Nanobody design against a DUF4406 domain-containing protein

Target sequence, which may be a single domain of the protein: MIKLDPTKMYYLSHPCTSMGTMAENKNHEQECADDILGSQEGVSYRSRPWKNKIKLVRPLTLIPECMPGYEAMKRCMLILASCDAIVMCGDWKQSEGCKMELQAAKANGLEVLYYEQVVKD

Starting nanobody (VHH): EVQLVESGGGLVQPGGSLRLSCAASGFTEDYIFMSWVRQAPGKGLEWIGRINSGGSIAYNPSLQSLVTISRDNSKNTLYLQMNSLRAEDTATYYCARLSFEGEKIKQYWGQGTTVTVSS

A model of the two together, with the target as the first chain:
């Protein structure tokens, strides 16, 4: 299991509308986030100051539903570019949005991580 | 009150240089995830670069040769040095900050400072 750095910001890339409804994908993304945080924060410590917590940026929870899709994508790309790493989750290979995020992350020099590398089995 | 204030904009001739400042105040966290973004008239937002809380800097590859980001932690101030400016660099320049407030992430923006590159 790769250990995440609490001084860094990690962009969680998960399918939004491919492979199910928005609500189903939000639930799946929540499970991925909980698994990551549980694996990373529960391993070595009983409690953590907020500055020592893993910073997951979760775009599926950040973008207002009323925002037009092109503005939502622009907002996500700006946030992604401001992060240190991307974590690919879910059936991301089947998602055009996730593949676009992965290419943008590589273009901006982000570390590329996969869900399986950052969770306990 | 949380505040980001950009300054240093103005009129500059092509080929000139300019340094923009972004003063941050009212934030309770020591960890700073700050970035520069610009918007040319009639265009969308364009990311310029960012500095993370560890001090690591990344740039938009298309702008990397023209810009330098630096930070003065003692003044809570982020800088953007711009060189070899062209008319296409005319834009409003914003600083932005990502902040974790509890378990939520929030993005803060300044009011912007305008740079005009013209003869």
């Amino acid at each position: 299991m790769i250990k995440l750095d609490p001084t860094k910001m990690y962009y969680l890339s998960h399918p939004c509308t491919s492979m199910g409804t928005m609500a189903e994908n939000k639930n799946h993304e929540q499970e991925c986030a909980d698994d990551i945080l549980g694996s990373q924060e529960g391993v070595s410590y009983r409690s953590r100051p907020w500055k020592n917590k893993i910073k997951l940026v979760r775009p599926l929870t950040l973008i207002p539903e009323c925002m037009p899709g092109y503005e939502a994508m622009k907002r996500c790309m700006l946030i992604l570019a401001s992060c240190d790493a991307i974590v690919m989750c879910g059936d991301w290979k089947q998602s055009e949005g996730c593949k676009m995020e992965l290419q943008a992350a590589k273009a901006n020099g982000l570390e590329v991580l996969y869900y399986e590398q950052v969770v306990k089995d | 009150e949380v505040q980001l204030v950009e300054s240093g904009g103005g009129l500059v001739q092509p080929g000139g240089s300019l340094r923009l400042s972004c003063a941050a105040s009212g934030f309770t966290e020591d960890y700073i995830f700050m970035s520069w973004v610009r918007q040319a008239p009639g265009k969308g937002l364009e990311w310029i670069g960012r500095i993370n809380s560890g001090g690591s800097i990344a740039y938009n590859p298309s702008l990397q040769s023209l810009v330098t980001i630096s930070r003065d932690n003692s003044k809570n101030t982020l800088y953007l040095q711009m060189n070899s400016l062209r008319a296409e660099d005319t834009a409003t320049y914003y600083c932005a900050r990502l902040s974790f407030e509890g378990e939520k992430i929030k993005q803060y923006w300044g009011q912007g400072t305008t740079v005009t590159v013209s003869s």

The site spans helical target residues, including W50, R75, L78, I79, A81 and S82, a strand from K55 to V57, and loops carrying P6 to M9, K53, C83 and D84. At the start, the binder's framework residues V37, L45 and W109 gather around target L78. In CDR1, F33 rests on target M9; in CDR2, R50 forms a salt bridge with target D84; and CDR3 covers target M9, W50 and the strand. Numbering is sequential along each chain and follows no antibody scheme.

All structures and binding effects here are computed estimates that await confirmation by experiment. Each variant is built on the incumbent, the best design so far.

1. With I32->A and Q107->Y, the binder is predicted to end up binding better, and this variant becomes the incumbent. In CDR3, Q107 only grazes target R75 and I79, whereas the tyrosine packs against I79, plausibly because its ring offers a broader nonpolar face. Position 32 in CDR1 has no stable target contact in either form, though its neighbour Y31 gains one with target W50. The two mutations' effects cannot be separated.

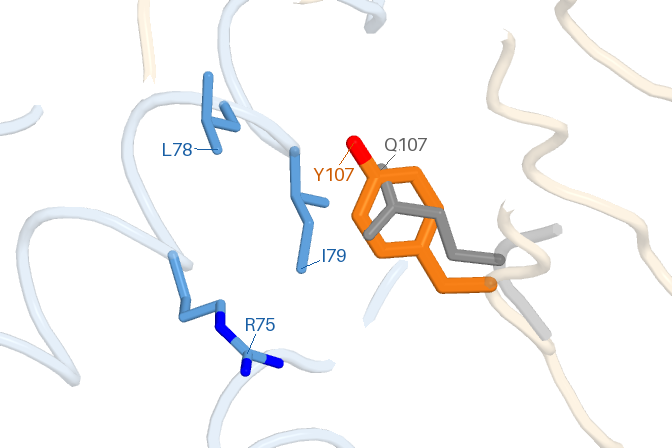
Q107->Y beside target R75, L78 and I79, with the old side chain in gray, the new one in orange and target residues in blue. The close-ups each come from a single predicted structure, whose polar contacts are dashed; a bond that most other predictions lack is treated as absent in the text.

2. Introduced together, S35->A and G102->P are a large setback for predicted binding, and the incumbent stays. S35 in CDR1 only brushes target S82 and G102 in CDR3 has no lasting contact, yet the variant cannot be placed reliably on the target. Lost contacts explain little here; proline may deny the loop a shape that glycine allows.

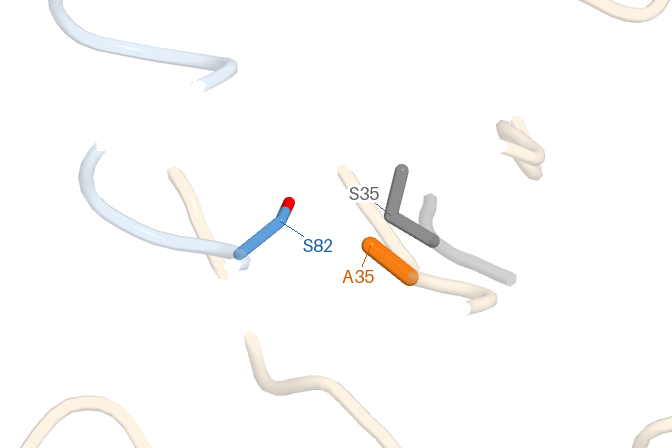
S35->A next to target S82.

3. Computed binding for F33->W and L98->A falls below that of the incumbent, so neither is kept. F33 lies against target M9 and D84, while the tryptophan touches K8, M9 and K55 and hydrogen-bonds to D84. In CDR3, alanine still meets target M9 as leucine does, but binder Y31 loses target K55. The larger ring may displace Y31, or the alanine may fill its space less well.

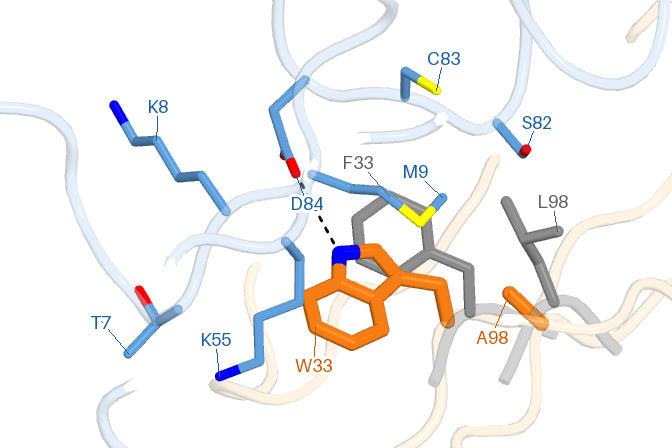
F33->W and L98->A among target K8, M9, K55 and D84.

4. As for Y31->Q and N52->Y, the binder is expected to bind far worse, and both are dropped. In the incumbent, Y31 hydrogen-bonds to the backbone of target T7 and leans on target W50 and K55, while N52 in CDR2 hydrogen-bonds to target D84. The variant has no dependable pose. Glutamine presumably cannot replace the ring's packing, and tyrosine may be too long for the bond to D84.

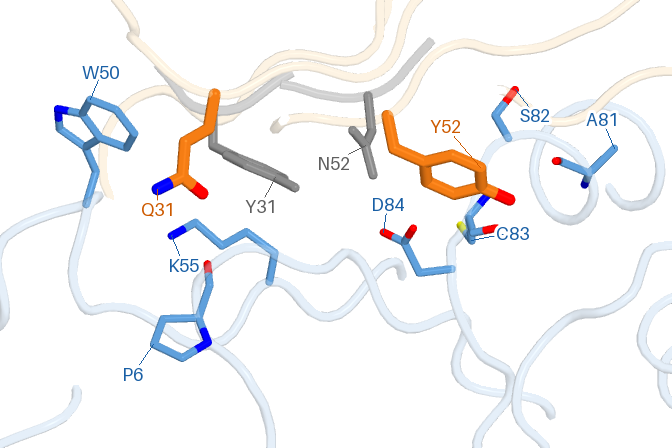
Y31->Q and N52->Y near target W50, K55 and D84, with the variant superimposed on the earlier design's pose.

5. In this binder, F33->W with S35->T is a predicted setback and is not adopted. Its placement is uncertain, so the fate of F33's contacts with target M9 and D84, and of S35's light touch on target S82, is unknown. Both variants with W33 lose ground, which suggests a poor fit for the larger ring, although neither tests it alone.

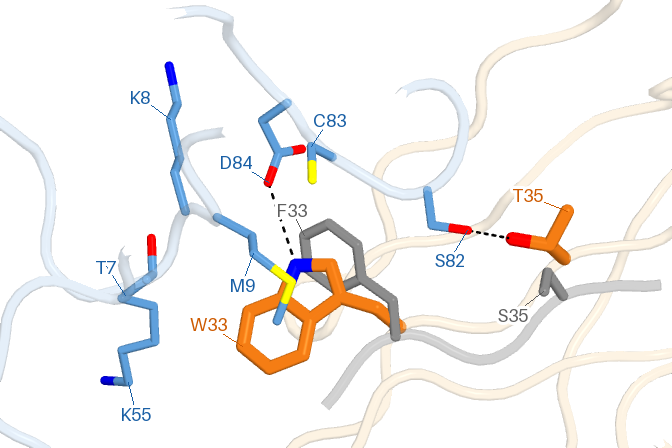
F33->W and S35->T with target M9, S82 and D84.

6. Modelling places R50->T with E103->D far below the incumbent, which stands. R50 lies along target S82 and pairs with the negative charge of target D84, and threonine has neither the reach nor the charge to do the same. E103 in CDR3 merely skims target R46. The salt bridge seems the greater loss, but no trustworthy pose is available to check this.

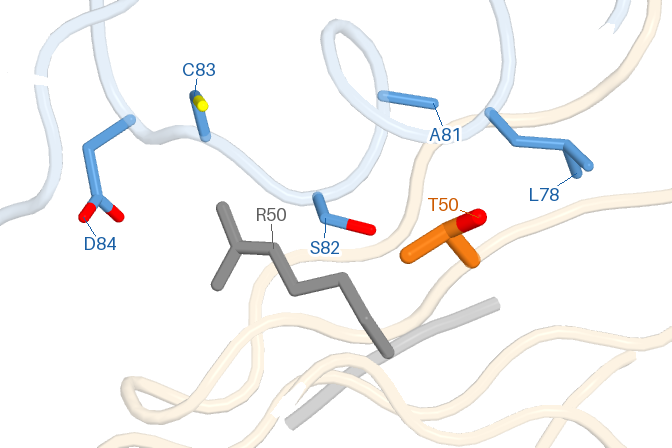
R50->T facing target S82, C83 and D84.

7. Given A32->I and Y107->R, the binder ends up with weaker predicted binding, so A32 and Y107 remain. The nanobody takes a different pose: position 32, previously free of stable contacts, meets target M77, and position 107 leaves target I79 for target A107. Since the starting design also has I32, the shift more likely comes from placing a charge where a ring covers a hydrophobic side chain.

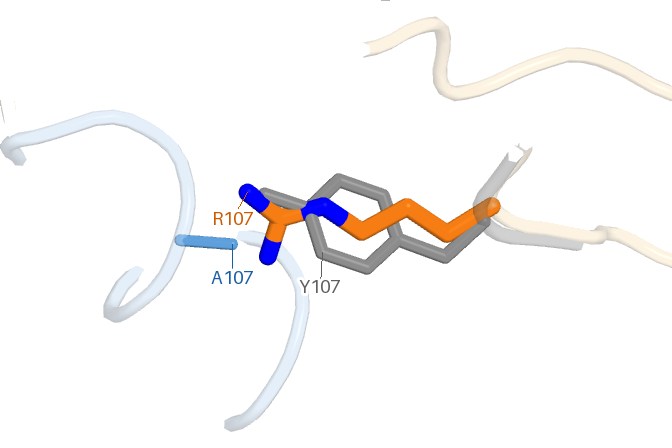
Binder Y107->R beside target A107, with the old binder superimposed on the new pose.

8. Together, F33->T and R50->V are a major setback for modelled binding and are discarded. No clear pose emerges. The short, branched replacements remove both the ring that covers target M9 and the charge that pairs with target D84, and either loss could account for the result.

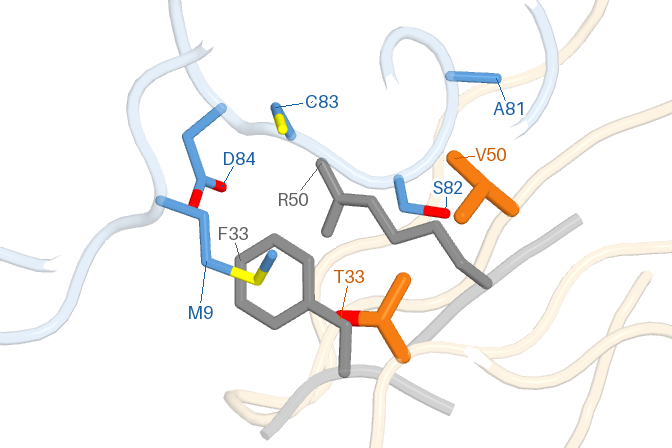
R50->V and F33->T near target M9, S82 and D84.

9. The prediction for E29->W and Y31->I puts them below the incumbent, which is retained. E29 rests on target W50, and Y31 engages target T7, W50 and K55, but neither new CDR1 residue holds a steady contact. Binder W47 gains a hydrogen bond to the backbone of target A81, apparently too little to compensate. Hydrophobicity alone does not seem to serve this loop.

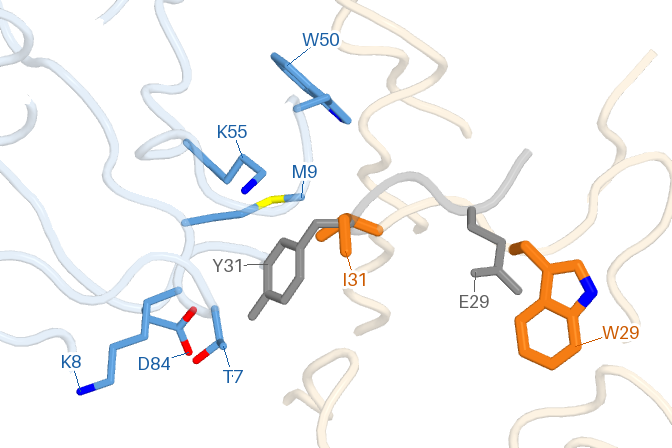
Y31->I and E29->W with target T7, W50 and K55.

10. As for S35->L and R50->Y, computed binding ends up much weaker, and the incumbent is unchanged. The variant finds no convincing position on the target. Tyrosine offers bulk but no positive charge for target D84, and leucine may crowd the spot where S35 just reaches target S82.

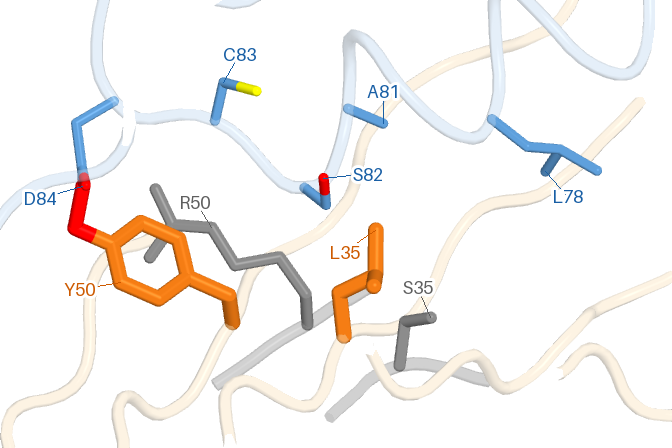
R50->Y and S35->L beside target A81, S82 and D84.

11. Introduced into CDR3, G102->M and E103->G are an improvement for predicted binding, and both are carried forward. Methionine gives position 102 a nonpolar contact with target W50, while position 103 trades a faint contact with target R46 for one with W50. Binder I105 gains target M9 and K55, and Y31 gains a hydrogen bond to the backbone of target K8. In exchange, Y31 leaves target W50 and binder N52 loses its bond to target D84. The benefit may come from this wider resettling as much as from either side chain.

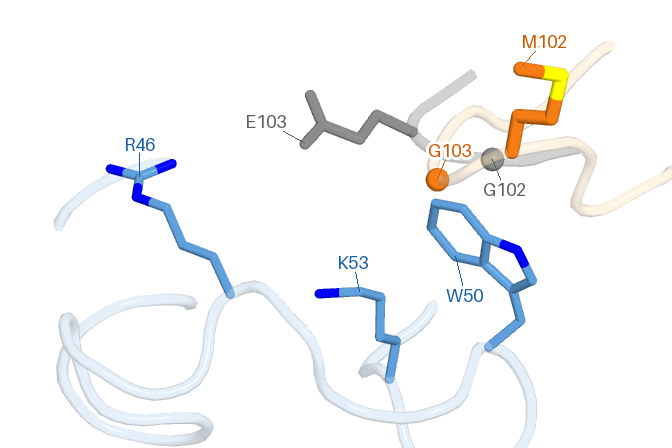
E103->G and G102->M near target R46, W50 and K53.

12. Evaluated against the target, M102->G with G103->R ranks far below the incumbent in predicted binding and is set aside. The methionine that touches target W50 is gone, and the pose is unresolved. Earlier incumbents tolerate G102, so suspicion falls on R103, which brings bulk and positive charge near target R46 and K53.

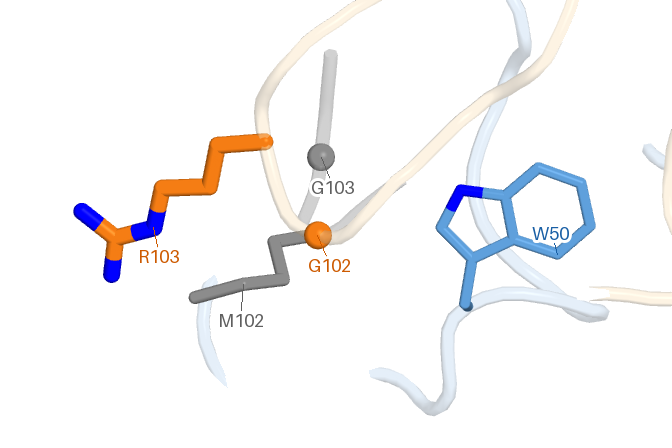
G103->R and M102->G beside target W50.

13. With G103->M and Y107->W, the binder is predicted to bind far worse, and neither is kept. In the incumbent, G103 grazes target W50 and Y107 sits on target I79; the variant gives no reliable structure of the complex. Methionine may restrict the loop, or tryptophan may be too large to lie against the helix.

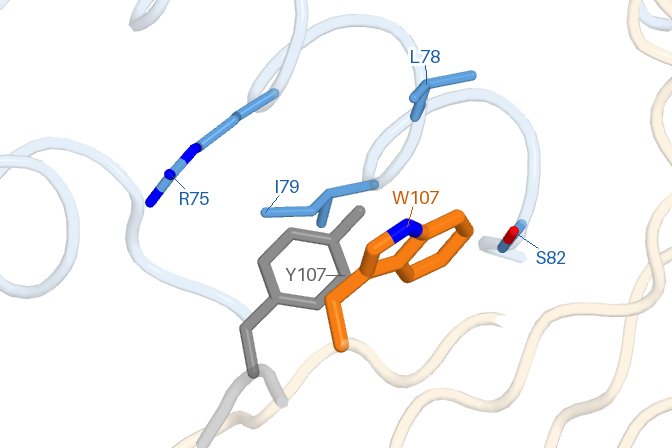
Y107->W with target R75, L78, I79 and S82.

14. Introduced into CDR2, G54->T and A58->K are a large improvement for computed binding, making this the new incumbent. A58 has no stable contact, but lysine reaches the backbone of target A81 and C83 and hydrogen-bonds to both. Carbonyl oxygens at the end of a helix are good partners for its positive tip, a likely source of the gain. Position 54 makes no steady contact either way, though an indirect contribution cannot be excluded. Binder M102 loses target W50, so that contact appears dispensable.

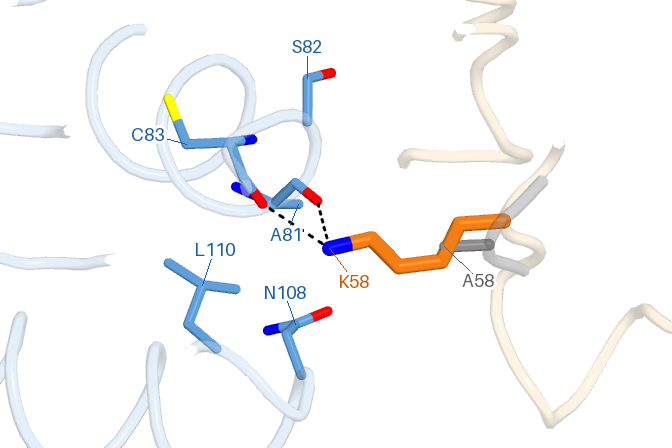
A58->K near target A81, C83, N108 and L110.

15. Modelling ranks Y31->H with Y107->G far below the incumbent, which keeps both tyrosines. By now Y31 hydrogen-bonds to the backbone of target T7 and K8 and packs against T7, M9, W50 and K55, while Y107 covers target R75 and I79. The variant cannot be positioned with confidence. Histidine may be too short for those bonds, and glycine leaves no side chain to meet the helix.

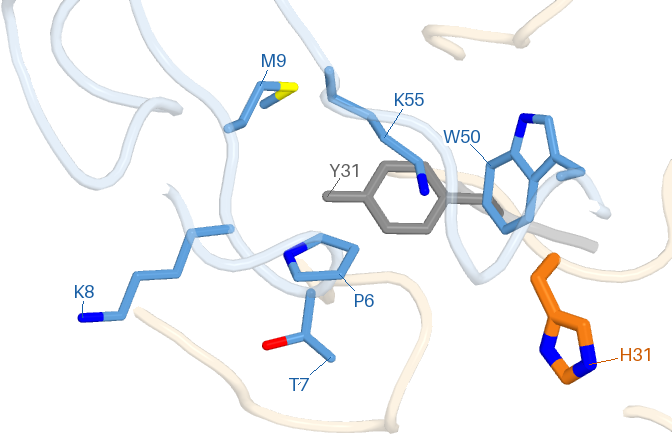
Y31->H among target T7, K8, M9, W50 and K55.

16. As for F33->R and F100->Y, predicted binding ends up far weaker, and both are rejected. R33 keeps target M9, adds S82 and forms a salt bridge with D84. However, Y100 in CDR3 holds only target K55, where F100 also touches K53. Binder Y31 loses its bond to target K8 and its packing on M9, and binder W47 loses its packing on target S82. The new charge pair seems not to repay the disturbance around it.

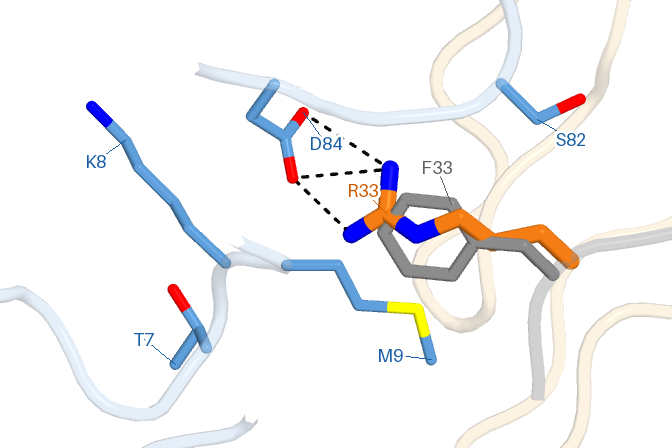
F33->R with target M9, S82 and D84.

17. Brought into this binder, D30->V and F100->W are a severe setback for modelled binding, and the incumbent stays. In CDR1, valine gives up the slight contact of D30 with target W50. W100 keeps target K55 but exchanges target K53 for target N52. These modest changes do not explain so large a drop.

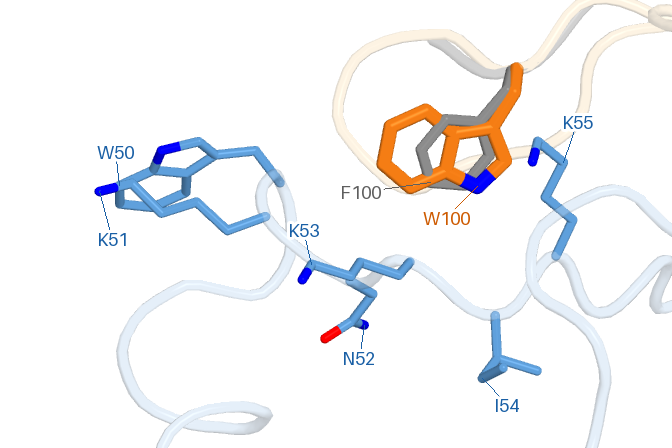
F100->W beside target N52, K53 and K55.

The best design overall is variant 14, which carries I32->A, G54->T, A58->K, G102->M, E103->G and Q107->Y. It is predicted to bind far better than the start, and its interface is modelled with confidence.

Final sequence: EVQLVESGGGLVQPGGSLRLSCAASGFTEDYAFMSWVRQAPGKGLEWIGRINSTGSIKYNPSLQSLVTISRDNSKNTLYLQMNSLRAEDTATYYCARLSFEMGKIKYYWGQGTTVTVSS

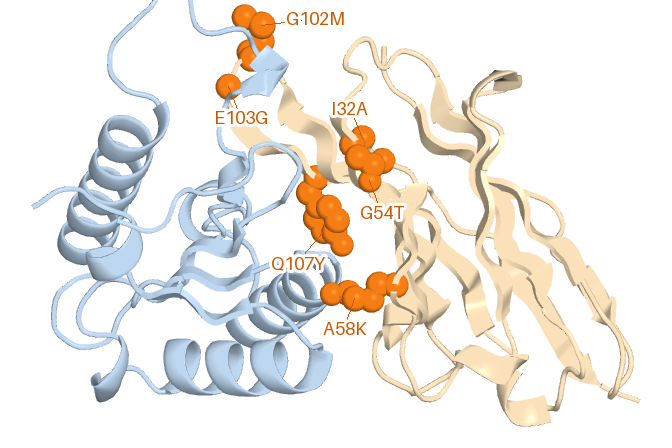
The whole final complex, with the target in pale blue, the binder in pale orange and side chains that differ from the start as orange spheres.

Around target A81 to D84, the predictions favor long, positive binder side chains: R50 for the salt bridge to D84 and K58 for the backbone of A81 and C83. Elsewhere they favor aromatic rings of moderate size, with Y31 at target T7 to M9, W50 and K55, F33 on target M9, F100 on target K53 and K55, and Y107 on target R75 and I79. Binder L98 and I105 add nonpolar packing around target M9. The framework contacts, V37, L45 and W109 on target L78 and W47 on target A81 and S82, complete the interface but are untested by mutation.

The predictions disfavor variants that replace R50, take the tyrosine from position 31 or 107, enlarge position 33, 100 or 107 to tryptophan, or put proline at 102 or a long side chain such as arginine or methionine in place of G103. They also disfavor a new polar contact that comes at the cost of neighbouring packing. Because the mutations come in pairs, each preference at a single position remains an inference.